Substitutions in a minibinder against glycine cleavage system H protein

A tryptophan in a helix near the N-terminus is the most distinctive residue of this site on the glycine cleavage system H protein from Mandibulata. The site also includes arginines and aliphatic side chains of that helix, a second, largely nonpolar helical stretch, and a mixed nonpolar and acidic patch toward the C-terminus.

Target sequence: MIRIIKVTNRIWGNVNHAQRLSSNVLRFSISAVKDRYYTDKHEWIDVKDNIGTIGISDYAQDALGDVVYAELPAVGTEIKIKEECGALESVKAASELYSPASGKVIEINSQVETKPALINQSCYENGWLFKLELSSLEEIPNLMNEEQYAEFIKHDHS

Starting design, a helical minibinder of 73 residues: MSAMEAFAESFDEEELKDLMTLLLILLIAYRNASPEEQDVIKRAIRLAYYVLRERGKVKEESFEERFGIPPNQ

All structures and effects on binding are computational judgments from a structure prediction model, not measurements. Each trial modifies the running best, initially the starting design. Substitutions are always in the binder, and target residues are labelled as such.

Trial 1. I28->F, in helix 2, is predicted to be tolerated, with no clear change. The isoleucine rests against target S29, A32 and V33, and the phenylalanine keeps these neighbors while reaching target Y37, I140 and P141. There appears to be room for a ring, but the wider contact brings no computed benefit, and isoleucine stays.

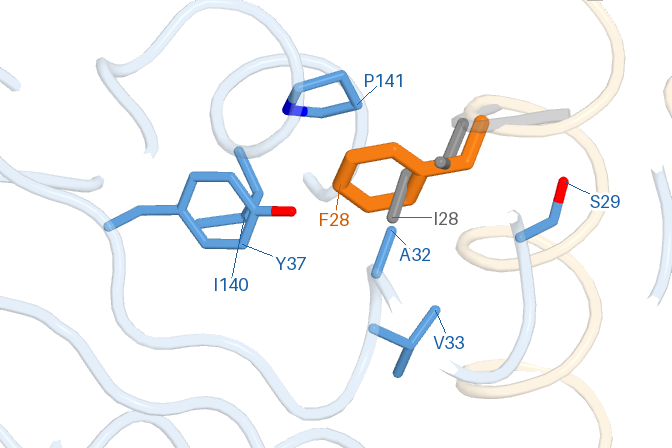
I28->F with target S29, A32, V33, Y37, I140 and P141, showing the old side chain in gray, the new one in orange and target residues in blue. In every panel, a dashed line is a polar contact in that particular model; the text counts only contacts that most of the models share.

Trial 2. M20->A, also in helix 2, performs about as well as the running best in silico. Methionine lies against target N50 and L137. Alanine reaches only the former, while binder K17 gains contact with target D49. The long side chain seems dispensable, though the substitution is not kept.

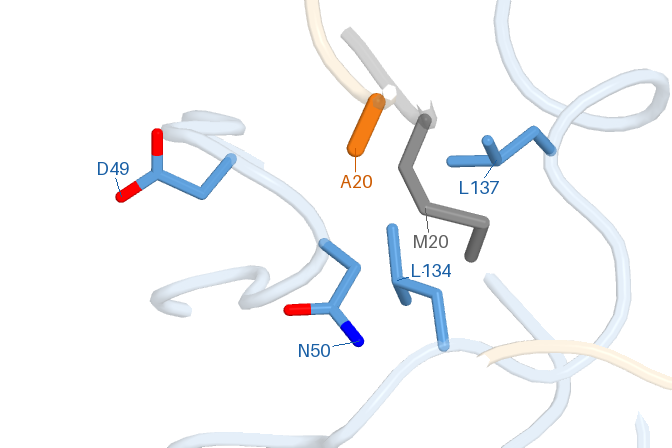
M20->A with target D49, N50, L134 and L137.

Trial 3. F11->K + T21->N is computed to be neutral. In the loop after helix 1, F11 leans on target R10, whereas lysine finds no stable partner. In helix 2, asparagine exchanges the threonine's contact with target I4 for hydrogen bonds to the side chain and backbone of target D49. Binder S10 loses its hydrogen bond to target R10, and binder E15 and L19 part from target V7 and I11, respectively. The polar gains may offset these losses, and neither substitution is retained.

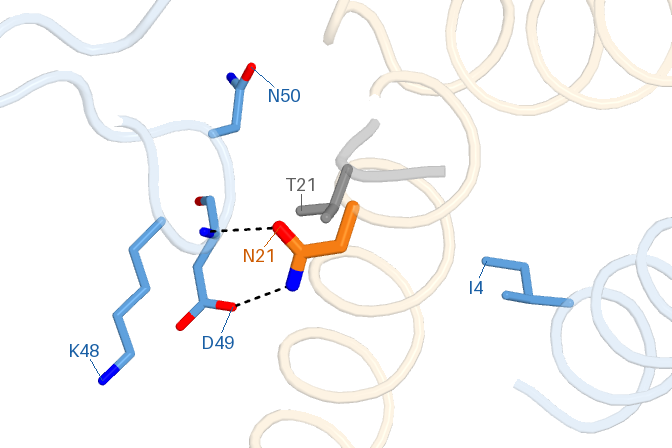
T21->N with target I4, K48, D49 and N50.

Trial 4. S62->K, in helix 4, has no appreciable predicted effect. Serine only grazes target E138, and lysine, despite its complementary charge, forms no lasting contact. The position appears peripheral, and the running best is unchanged.

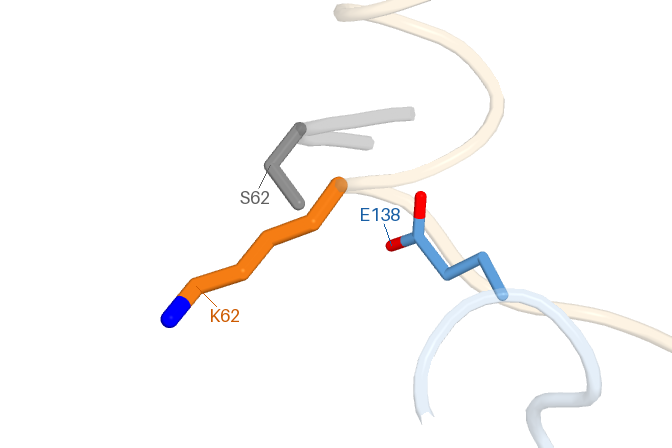
S62->K with target E138.

Trial 5. M20->L is expected to leave affinity about the same. Like alanine, leucine keeps the contact with target N50 and loses that with target L137. Together, these variants suggest that position 20 is fairly indifferent to the size of a nonpolar side chain. Methionine remains.

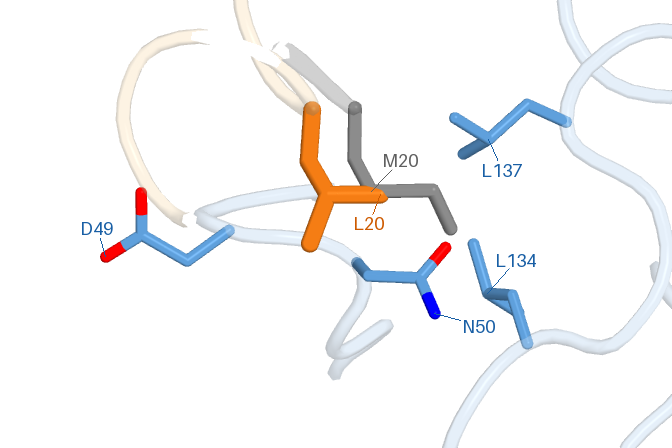
M20->L with target D49, N50, L134 and L137.

Trial 6. V40->Q, in helix 3, outperforms the running best in silico. Glutamine preserves the valine's contact with target W12, and its backbone now hydrogen-bonds to target N16. Elsewhere, binder F7 meets target I11, binder I41 settles against target W12, and binder R43 hydrogen-bonds to target N16. The benefit may therefore come from better seating of the helix more than from the glutamine amide. This design becomes the running best.

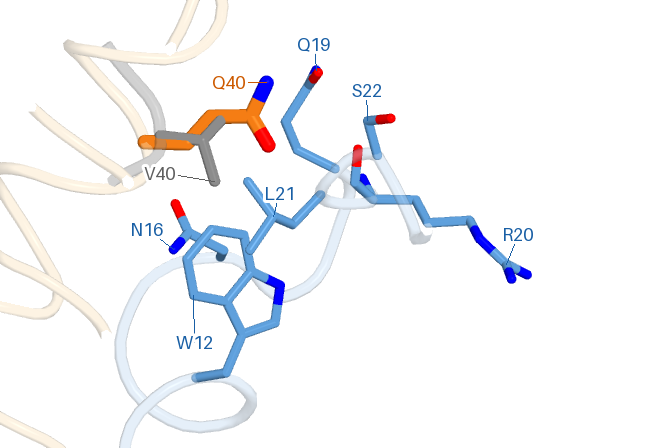
V40->Q with target W12, N16, Q19, R20, L21 and S22.

Trial 7. A48->W, in helix 3, is predicted to be severely damaging. Alanine sits just within reach of target I11, and with tryptophan the binder cannot be placed reliably on the target. No new contacts can be read, but the indole probably needs more room than this position offers. The variant is discarded.

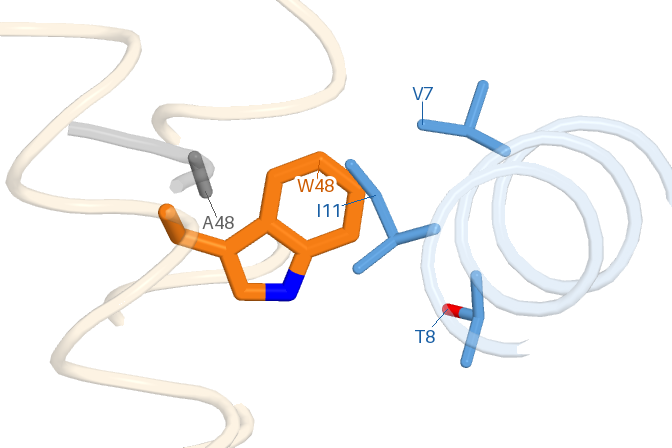
A48->W with target V7, T8 and I11.

Trial 8. For L24->P, in the middle of helix 2, the predicted effect is strongly negative. Leucine occupies a hydrophobic patch formed by target V33, V47, I140 and P141, while the proline variant has no dependable binding arrangement. Proline removes both the leucine side chain and a backbone hydrogen-bond donor, so lost packing and a distorted helix may both contribute. Leucine is kept.

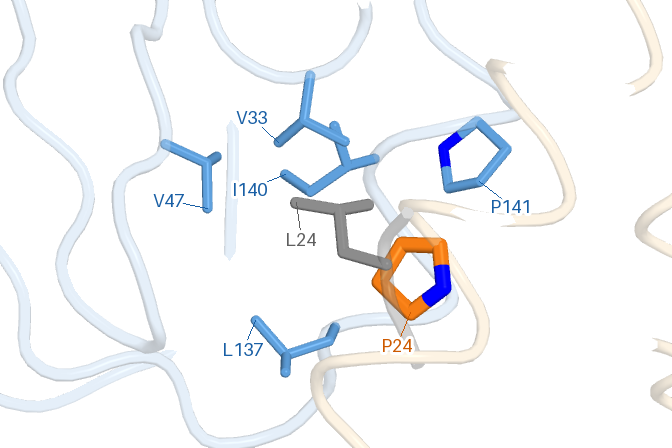
L24->P with target V33, V47, L137, I140 and P141.

Trial 9. A33->I, in the loop between helices 2 and 3, underperforms in silico by a wide margin. Alanine makes only glancing contact with target V25, and isoleucine leaves the geometry of the complex uncertain. A branched side chain might crowd the target or strain the turn, although the contacts do not settle this. Alanine stays.

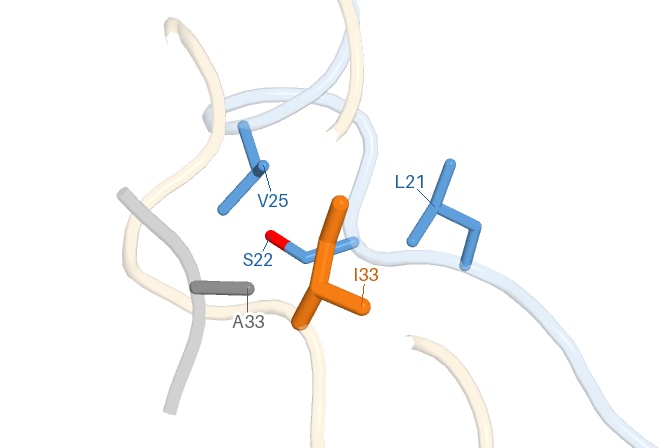
A33->I, with the variant laid onto the earlier design's pose, beside target L21, S22 and V25.

Trial 10. F7->A, in helix 1, is computed to be highly unfavorable. The phenylalanine covers target I11 in the running best, and without it no convincing complex emerges. Its ring plausibly shields this nonpolar part of the target and may also support the binder's own fold. The substitution is dropped.

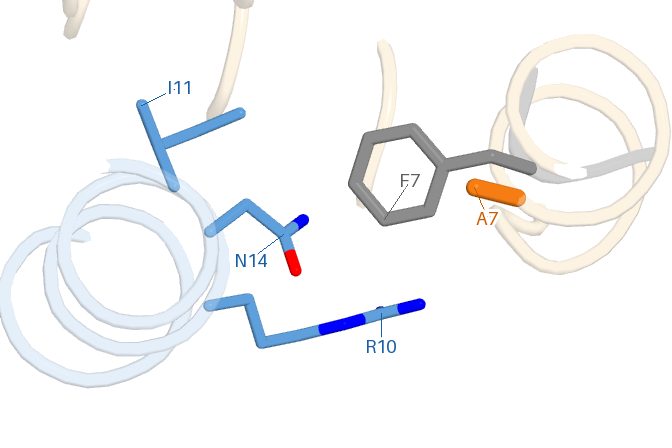
F7->A with target R10, I11 and N14.

Trial 11. A44->W, in helix 3, is expected to reduce affinity. Alanine fits against target W12. Tryptophan additionally reaches target I11 and V15, and binder L19 gains target V7. However, binder F7 leaves target I11, and binder Q40 loses both its contact with target W12 and its backbone hydrogen bond to target N16. The bulky ring seems to displace interactions worth more than those it adds, and it is not adopted.

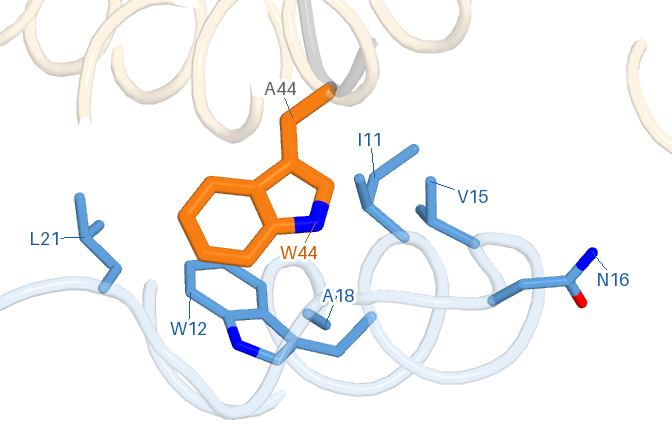
A44->W with target I11, W12, V15, N16, A18 and L21.

Trial 12. L22->G, in helix 2, is predicted to be advantageous. Leucine presses on target V7, T8 and I11, whereas glycine merely brushes target I4 and T8. Binder F7 gains target N14, binder F11 gains target V7, and binder D18 shifts from target V7 to I4, although binder R43 loses a hydrogen bond to the backbone of target V15. Glycine usually destabilizes a helix, but removing bulk here may let the target's N-terminal helix settle better against the surrounding residues. The substitution is carried forward.

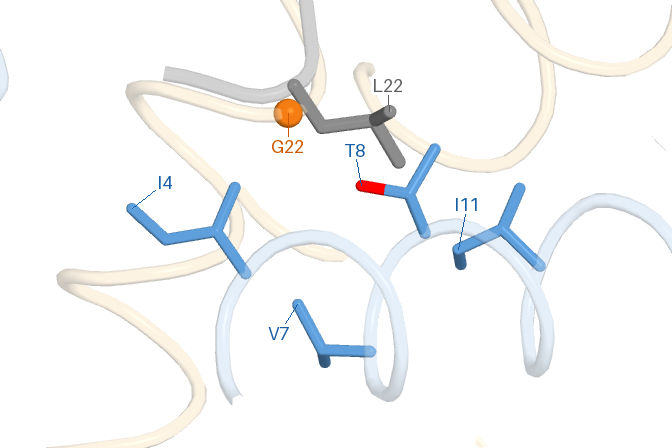
L22->G with target I4, V7, T8 and I11.

Trial 13. For Q40->G + E60->M, the predicted effect is positive. Glycine gives up contact with target W12 but keeps the backbone hydrogen bond to target N16, which needs no side chain. In the loop before helix 4, the glutamate's contact with target S136 gives way to methionine lying along target S135 and L137. This offers the leucine a nonpolar partner and removes a negative charge from the neighborhood of target E138. Binder E37 gains a hydrogen bond to the backbone of target S22, and binder R43 bonds to target Q19 and the backbone of target V15, while binder R31 loses its bond to the backbone of target P141. Neither substitution can be credited alone, and both enter the running best.

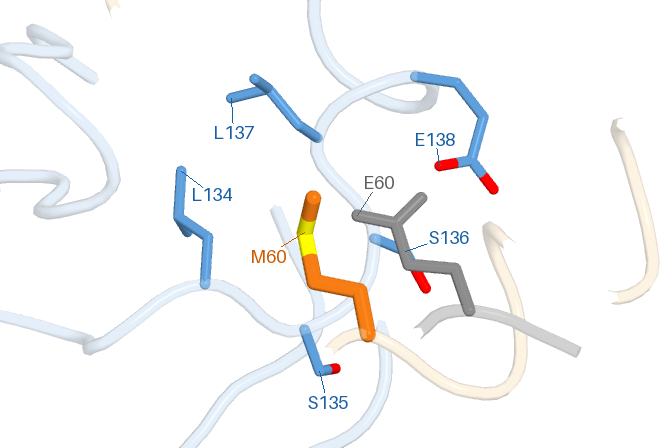
E60->M with target L134, S135, S136, L137 and E138.

Trial 14. M60->Y underperforms the running best in silico. The methionine's contacts with target S135 and L137 disappear, and tyrosine establishes no persistent replacement. A flexible chain may follow this surface more easily than a rigid ring, and methionine is retained.

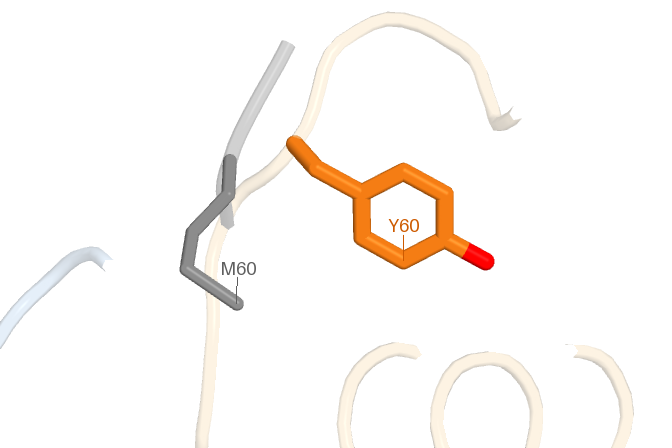
M60->Y, with the old binder laid onto the new pose and no target residue near enough to be drawn.

Trial 15. F11->L + I28->H is expected to reduce affinity sharply. Beforehand, binder F11 spans target V7, R10 and I11, and binder I28 nestles among target F28, S29, A32, V33 and P141. Afterward, the binder's placement is unreliable. A smaller side chain at position 11, a polar ring in the mostly nonpolar surroundings of position 28, or both could be responsible. The pair is rejected.

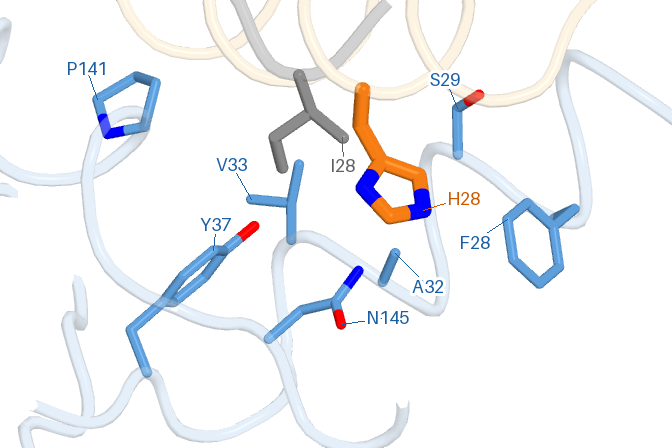
I28->H with target F28, S29, A32, V33, Y37, P141 and N145.

Trial 16. A29->R, in helix 2, is computed to be strongly unfavorable. The alanine backbone hydrogen-bonds to target S29, whereas arginine lacks this bond and lies against target V25. Binder T21 also loses target V33, and binder I28 loses target F28 and S29. The long, charged side chain probably pushes apart helices that otherwise approach closely. Alanine remains.

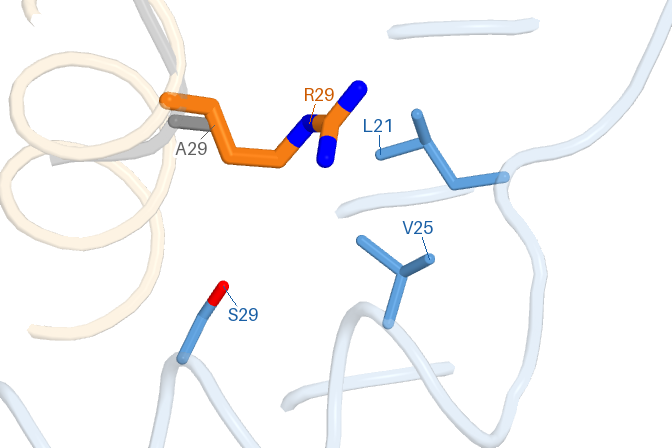
A29->R with target L21, V25 and S29.

Trial 17. R31->A, near the end of helix 2, is predicted to be tolerated. Arginine rests on target P141 and hydrogen-bonds to target N142, while alanine keeps only a faint contact with the proline. These interactions apparently add little, perhaps because water competes for the polar groups. The running best is unchanged.

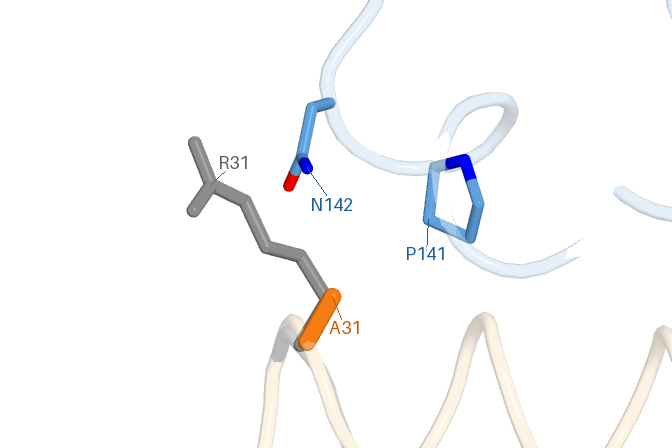
R31->A with target P141 and N142.

Trial 18. I28->F, now made in the updated running best, is again computed to be neutral. The ring keeps target S29, A32, V33 and P141, and trades the isoleucine's contact with target F28 for target Y37 and I140. Either hydrophobic side chain seems adequate here, and isoleucine stays.

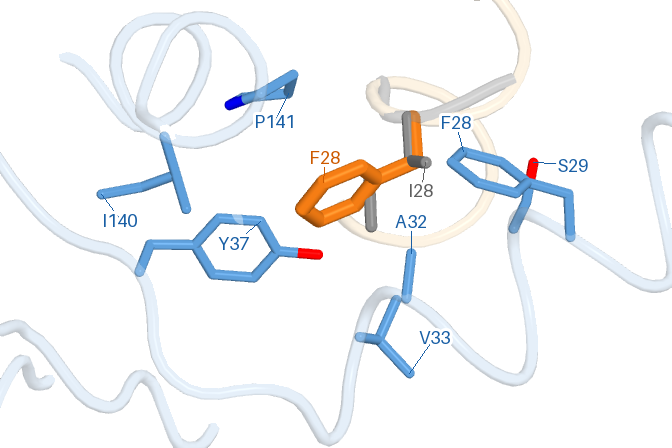
I28->F with target F28, S29, A32, V33, Y37, I140 and P141.

Trial 19. I28->N + E36->Y is predicted to be damaging. Asparagine retains target S29 and P141 but loses the nonpolar target F28, A32 and V33. In helix 3, glutamate only skims target Q19, and tyrosine has no stable partner. Binder T21 loses target V33, while binder R31 regains its hydrogen bond to the backbone of target P141. Lost hydrophobic contact at position 28 is the likelier cause, but the substitutions are not tested separately. Neither is kept.

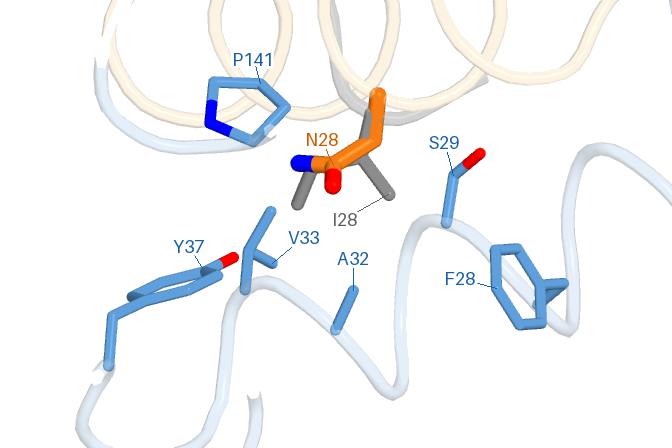
I28->N with target F28, S29, A32, V33, Y37 and P141.

The best design overall comes from trial 13 and differs from the start by L22->G + V40->G + E60->M, with position 40 passing through glutamine. It far outperforms the starting design in silico, and its interface is predicted with confidence.

Final sequence: MSAMEAFAESFDEEELKDLMTGLLILLIAYRNASPEEQDGIKRAIRLAYYVLRERGKVKMESFEERFGIPPNQ

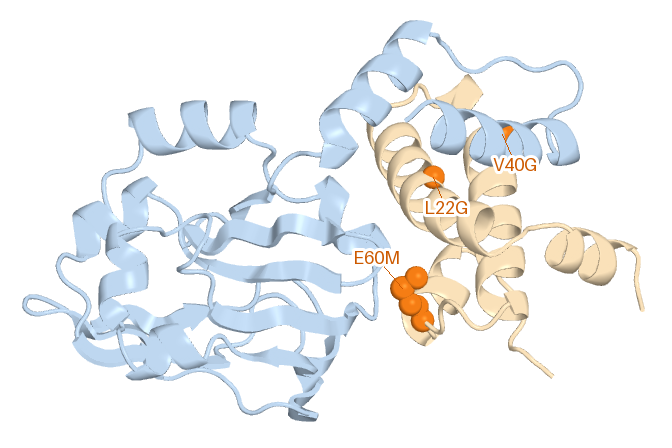
The final complex, with the target in pale blue, the binder in pale orange and side chains that differ from the start as orange spheres.

The predictions favor a hydrophobic face on helix 2, with binder L24, I25, L27 and I28 covering the target surface around V33, L137, I140 and P141. Position 28 accepts isoleucine or phenylalanine. Along the target's N-terminal helix, they favor keeping the aromatic binder F7 against target I11. In the final model, binder F11, L19 and L47 share that surface, binder I41 and A44 meet target W12, and the acidic binder E14, E15 and D18 form salt bridges with target R3 or R10. Binder R43 supplies hydrogen bonds around target N16.

Small residues are favored where the helices appear to approach closely: glycine at binder position 22 and alanine at 29, 33, 44 and 48. Glycine at 40, whose backbone bonds to target N16, is favored together with a flexible, nonpolar methionine at 60 beside target L137. Binder positions 20, 31 and 62 tolerate the substitutions tried. The predictions argue against bulky replacements for those alanines, proline at 24, alanine at 7, tyrosine at 60 and, less certainly, polar side chains at 28.